# Editing a minibinder against a bacterial DUF2237 protein

The target was a bacterial DUF2237 domain-containing protein. Its site consisted mostly of loops, with a strand and parts of helices alongside.

Target sequence: MDHELNVLGTPLEPCCYAPMTGYFRDGFCRTIQEDTGTHVVCAIVTEDFLEYTKSKGNDLSTPLPYWNFPGLSPGDKWCLCVSRWLEVERVGKAPNILLEATHAKALQYVSLEVLRKYEFVIPK

Starting binder, 80 residues: SFEEDKARLIKEAEEAMARLLYVIKTTRDKKIVEEAYNEVMRVIKEIDDKYSFDPIMEKVLAAASLLAAAGRELIQELSQ

The binder's second helix lay against target Glu34, Thr36 and Gly37. The loop after it met target His39, Asn58, Cys81 and Arg84, and the third helix ran past target Trp67, Arg25, Phe24 and Tyr23 to Glu34. All structures were computed and each edit's effect was deduced from the modelled interface, with nothing measured. Each variant was made from, and compared with, the best design so far, called the template.

## Lys45→Asn/Ser52→Leu

Lys45→Asn/Ser52→Leu was predicted to impair binding. Binder Lys45 had only grazed target Thr36, while Ser52, in the binder's loop, had rested against target Cys81 and hydrogen-bonded through its backbone to His39 and Asn58. Leucine may have crowded this spot, but the variant had no reliable pose and the two effects could not be separated.

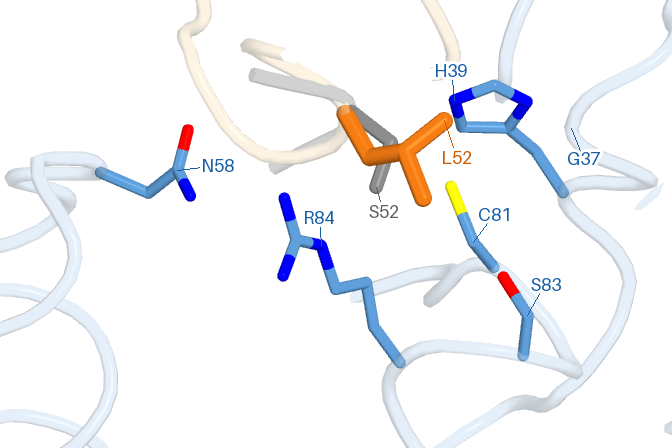
Ser52→Leu, with the old side chain gray, the new one orange, and target residues including His39, Asn58 and Cys81 blue. The close-ups each come from a single predicted structure, whose polar contacts are dashed; the text follows the consensus of the predictions, so the two can differ.

## Ile44→Thr

Ile44→Thr gave a poorer predicted binder. The isoleucine, on the second helix, had packed against target Thr36. A smaller, polar side chain may have covered that residue less well, although the variant could not be placed with confidence.

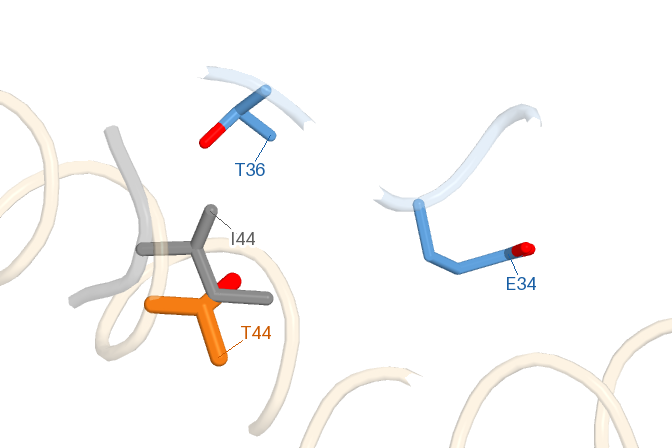
Ile44→Thr beside target Glu34 and Thr36.

## Lys45→Ser

With Lys45→Ser, the design was predicted to bind more weakly. Its position on the target became uncertain, which the lysine's marginal contact with target Thr36 did not explain.

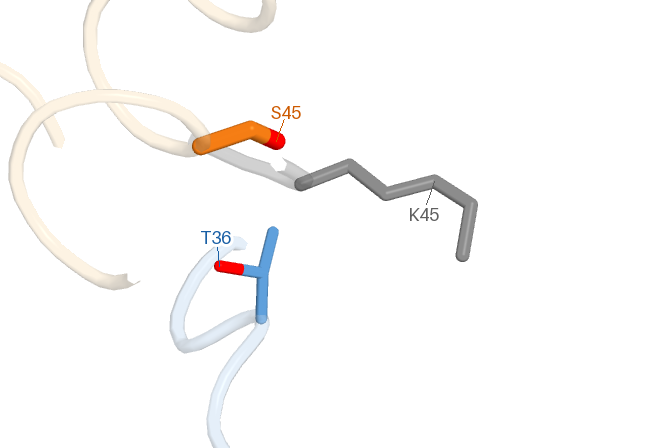
Lys45→Ser near target Thr36.

## Ser65→Val

Ser65→Val was predicted to impair binding. On the third helix, the serine had nestled among target Tyr23, Ile32 and Glu34. Branched, nonpolar valine may have fitted this partly polar niche badly, but there was no dependable pose to inspect.

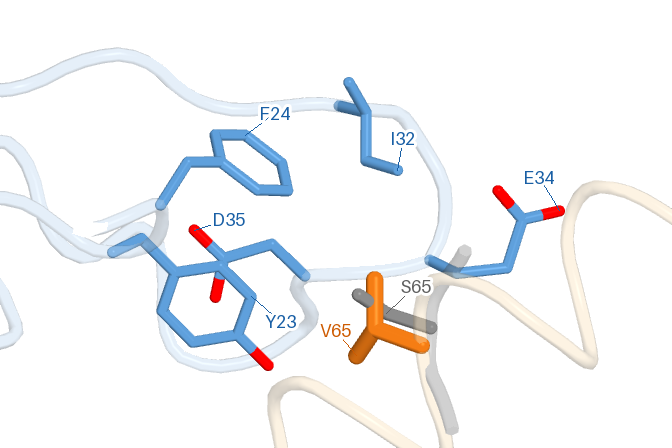
Ser65→Val among target Tyr23, Ile32 and Glu34.

## Phe53→Asp

Phe53→Asp produced a far better predicted binder and became the template. The loop phenylalanine had contacted target Phe49, Thr53, Asn58, Leu60, Leu80, Cys81 and Arg84. Aspartate kept the backbone hydrogen bond to Asn58, still lay against Asn58, Leu80 and Arg84, and added a hydrogen bond to the Cys81 backbone. Target Arg84 also gained a hydrogen bond from binder Ser52 while losing one to the backbone of binder Asp49.

The new polar contacts, perhaps helped by a negative charge near the arginine, apparently outweighed the lost hydrophobic packing.

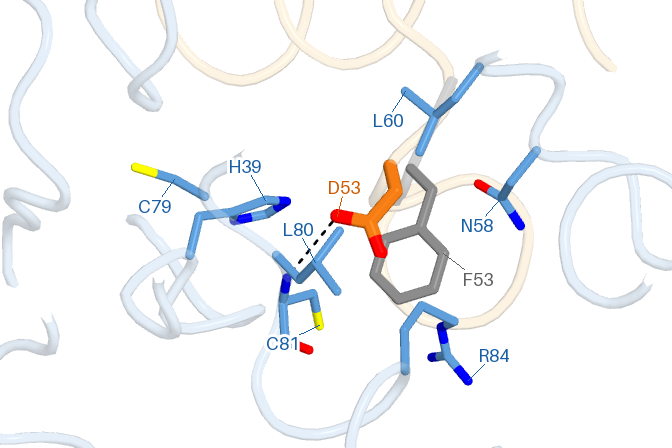
Phe53→Asp with target Asn58, Leu80, Cys81 and Arg84.

## Lys45→Ala

On the new template, Lys45→Ala was predicted to impair binding severely. As with serine, no trustworthy pose emerged. The slight touch on target Thr36 could not account for this, and since alanine suits helices, poor helix formation seemed an unlikely cause.

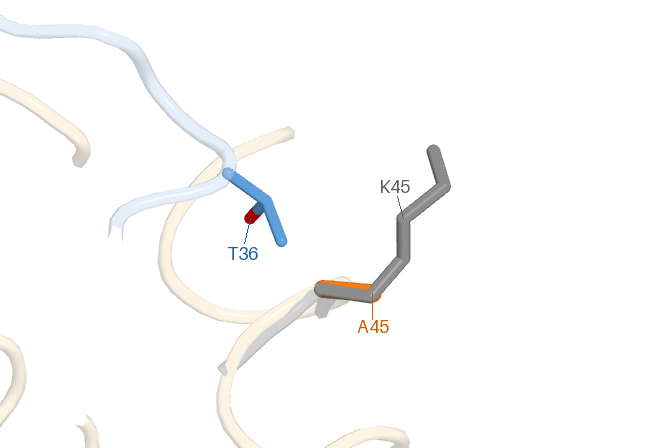
Lys45→Ala near target Thr36.

## Lys59→Val

The Lys59→Val variant was predicted to bind more tightly, and the edit was kept. Early in the third helix, the lysine had leaned on target Trp67 while holding its positive charge close to target Arg25. Valine preserved the tryptophan contact, so the gain probably came from relieving repulsion.

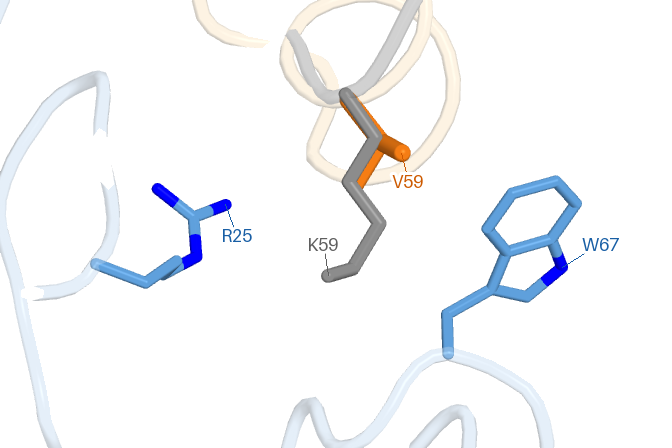
Lys59→Val with target Arg25 and Trp67.

## Ser65→Val on the Asp53/Val59 template

Ser65→Val, tried in this background, gave a far poorer predicted binder. Here the serine had hydrogen-bonded to target Tyr23 and the Glu34 backbone. Valine still touched Tyr23, Ile32 and Glu34 but had no hydroxyl to make those bonds, a likely reason for the decline. Binder Glu58 and Ala62 also lost contact with target Tyr23.

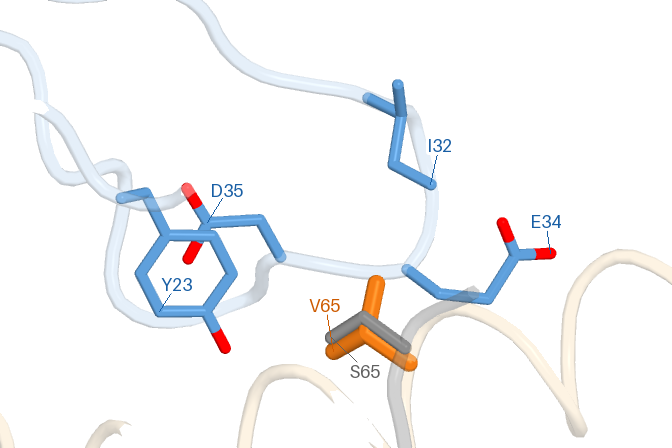
Ser65→Val with target Tyr23, Ile32, Glu34 and Asp35.

## Ala62→Thr/Ser65→Val

The Ala62→Thr/Ser65→Val variant was predicted to bind much more weakly. Binder Ala62 had sat against target Tyr23 and Phe24, whereas threonine reached only Tyr23. A helical turn away, Val65 added contact with target Asp35 but again lacked the serine's hydrogen bonds. Valine alone had already been very costly, so the threonine's share was unclear.

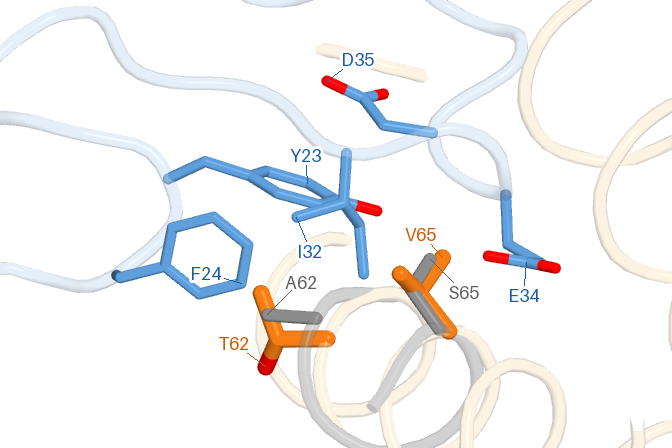
Ala62→Thr/Ser65→Val with target Tyr23, Phe24, Ile32 and Glu34.

## Val59→Met

Val59→Met left predicted binding about the same, and the template kept valine. Both side chains lay against target Trp67, suggesting that an uncharged, hydrophobic residue mattered more here than its exact shape.

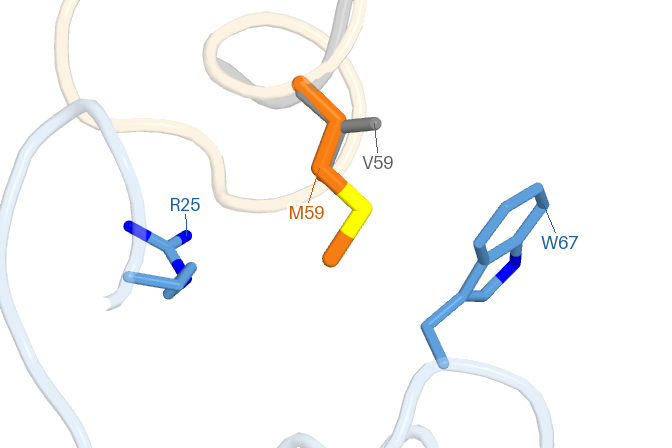
Val59→Met beside target Arg25 and Trp67.

## Glu58→Gln

Glu58→Gln was predicted to impair binding. This third-helix glutamate had formed a salt bridge with target Arg25 and touched Tyr23 and His39. Glutamine, similar in size but neutral, made only a hydrogen bond to Arg25, and binder Ala62 came away from target Tyr23. Losing the charge pair was the likeliest cause.

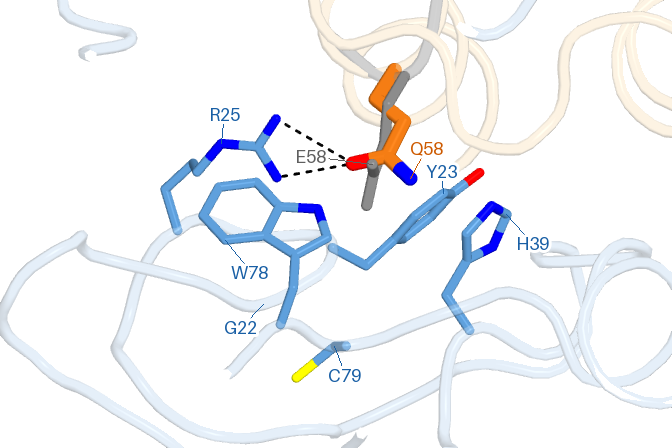
Glu58→Gln with target Tyr23, Arg25 and His39.

## Ile44→Val/Glu58→Gln

Ile44→Val/Glu58→Gln made a far poorer predicted binder. Valine maintained contact with target Thr36, and glutamine hydrogen-bonded to target Arg25 and His39, but the salt bridge was gone. Binder Ala62 and Ser65 lost packing against target Tyr23, and Ser65 against Ile32 too. A new hydrogen bond from binder Asp48 to the target Thr36 backbone evidently did not compensate.

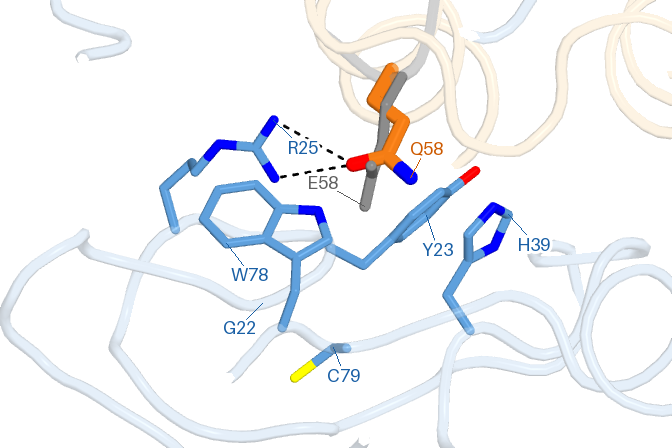
Glu58→Gln in the paired variant, with target Tyr23, Arg25 and His39.

## Ile44→Val

Ile44→Val alone made little difference to predicted binding and was not adopted. Valine only brushed target Glu34 and Thr36. Binder Asp48 gained the bond to the Thr36 backbone, while binder Ser65 lost contact with target Ile32.

The preceding decline therefore seemed to depend on Glu58→Gln, perhaps worsened by the pairing. Valine and threonine are close in shape, so polarity may explain the earlier Ile44→Thr result, though the templates differed.

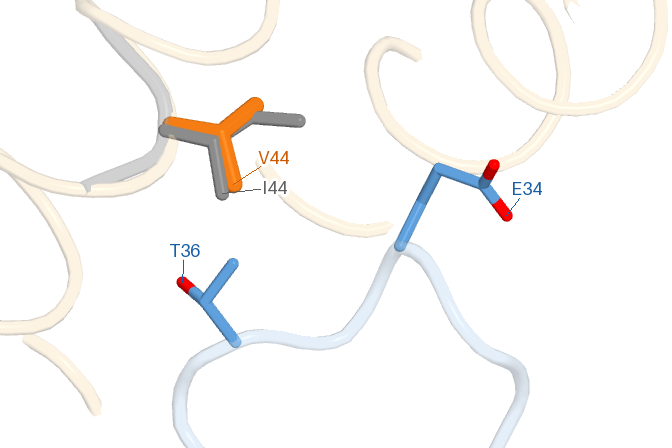
Ile44→Val beside target Glu34 and Thr36.

## Asp53→Ala

With Asp53→Ala, the design was predicted to bind more weakly. Alanine retained the contacts with target Asn58 but gave up packing against Leu80, Cys81 and Arg84, along with the hydrogen bond to the Cys81 backbone. Binder Glu58 also left target Tyr23. Aspartate thus appeared to contribute something beyond being smaller than phenylalanine.

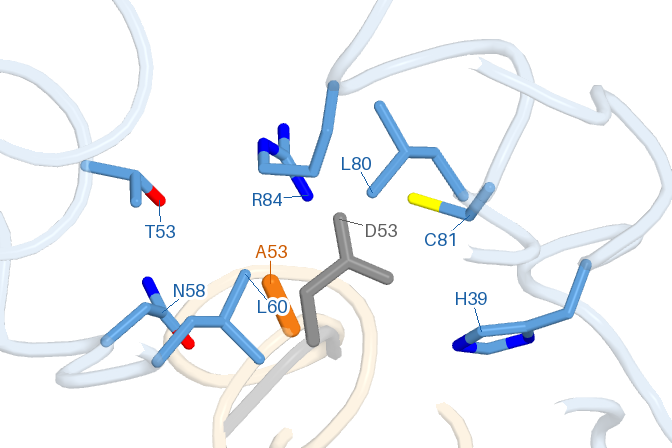
Asp53→Ala with target Asn58, Leu80, Cys81 and Arg84.

## Lys6→His/Ser65→Lys

Lys6→His/Ser65→Lys was predicted to impair binding greatly. Binder Lys6, on the first helix, had hydrogen-bonded to the backbone of target Gly57. Histidine may have fallen short of it, and a long lysine may have overfilled the serine's niche by target Tyr23 and Glu34. The pose was unreliable, and neither edit was tried alone.

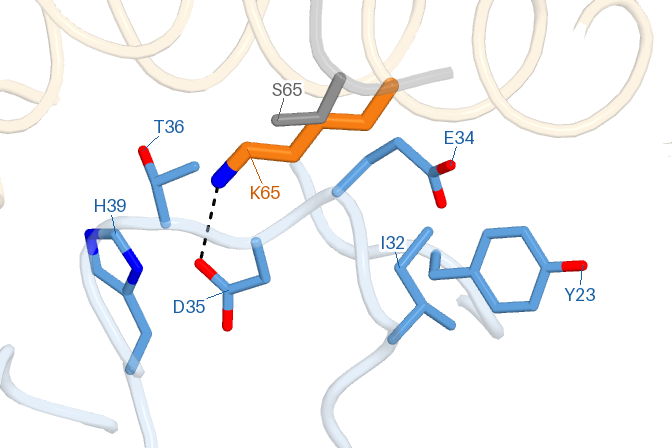
Ser65→Lys among target Tyr23, Ile32, Glu34 and Asp35.

## Ser52→Gly/Ile56→Leu

Ser52→Gly/Ile56→Leu was predicted to improve binding, and both edits were kept. Glycine preserved the backbone hydrogen bonds to target His39 and Asn58 while shedding the serine's contacts with Cys81 and Arg84. Leucine, near the start of the third helix, stayed on target Trp67 but no longer reached Leu64.

Binder Asp54 gained a hydrogen bond to the backbone of target Asp59, binder Pro55 settled against that same residue, and binder Asp48 bonded to the target Thr36 backbone. Binder Glu58 and Ala62 lost contact with target Tyr23. Glycine's flexibility may have let the loop seat better, but neither edit could be credited separately.

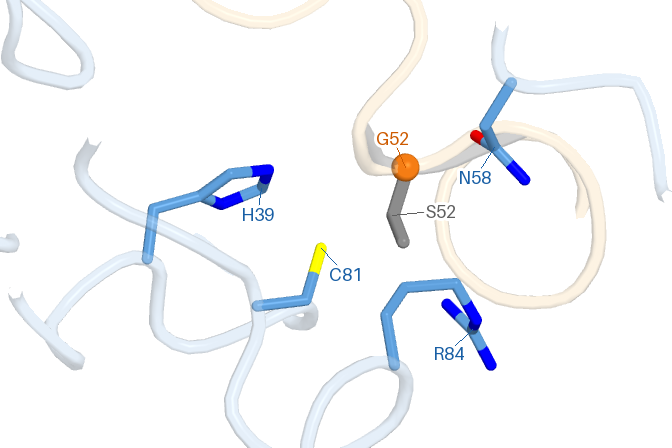
Ser52→Gly with target His39, Asn58, Cys81 and Arg84.

## Ser52→Gly/Phe53→Asp/Ile56→Leu/Lys59→Val

The best design combined these four edits. It was a far better predicted binder than the start, with a confidently modelled interface.

Final sequence: SFEEDKARLIKEAEEAMARLLYVIKTTRDKKIVEEAYNEVMRVIKEIDDKYGDDPLMEVVLAAASLLAAAGRELIQELSQ

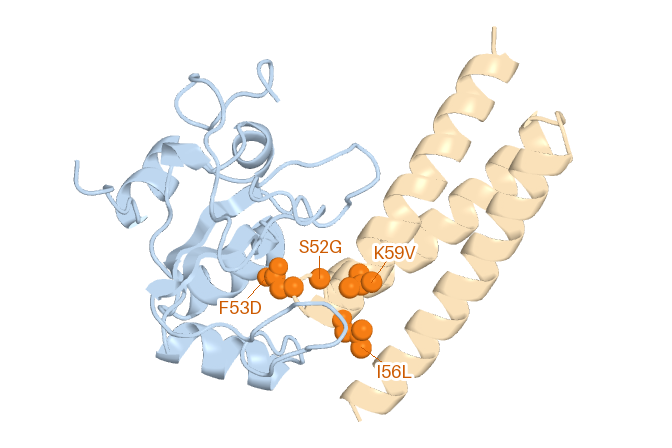
The final complex, with the target pale blue, the binder pale orange, and side chains that differ from the start as orange spheres.

## What the target wanted from a binder

The predictions favored a binder loop whose backbone hydrogen-bonded to target His39 and Asn58, with aspartate at position 53 reaching the Cys81 backbone beside Arg84. Both phenylalanine and alanine fared worse there. Binder Gly52 and Leu56 were favored as a pair.

On the third helix, they favored a negative charge at position 58 for target Arg25, an uncharged hydrophobic residue such as valine or methionine at 59 for target Trp67, and a small, hydrogen-bonding serine at 65 for target Tyr23 and Glu34. On the second helix, they favored isoleucine or valine at 44 and, for reasons the contacts did not reveal, lysine at 45. Binder Tyr37, Asp48 and Arg72 also held the target loop from Gln33 to Gly37 but were never varied.

The predictions argued against placing a positive charge near target Arg25, neutralizing binder Glu58, putting threonine at 44, shortening Lys45, or trading the Ser65 hydroxyl for bulk.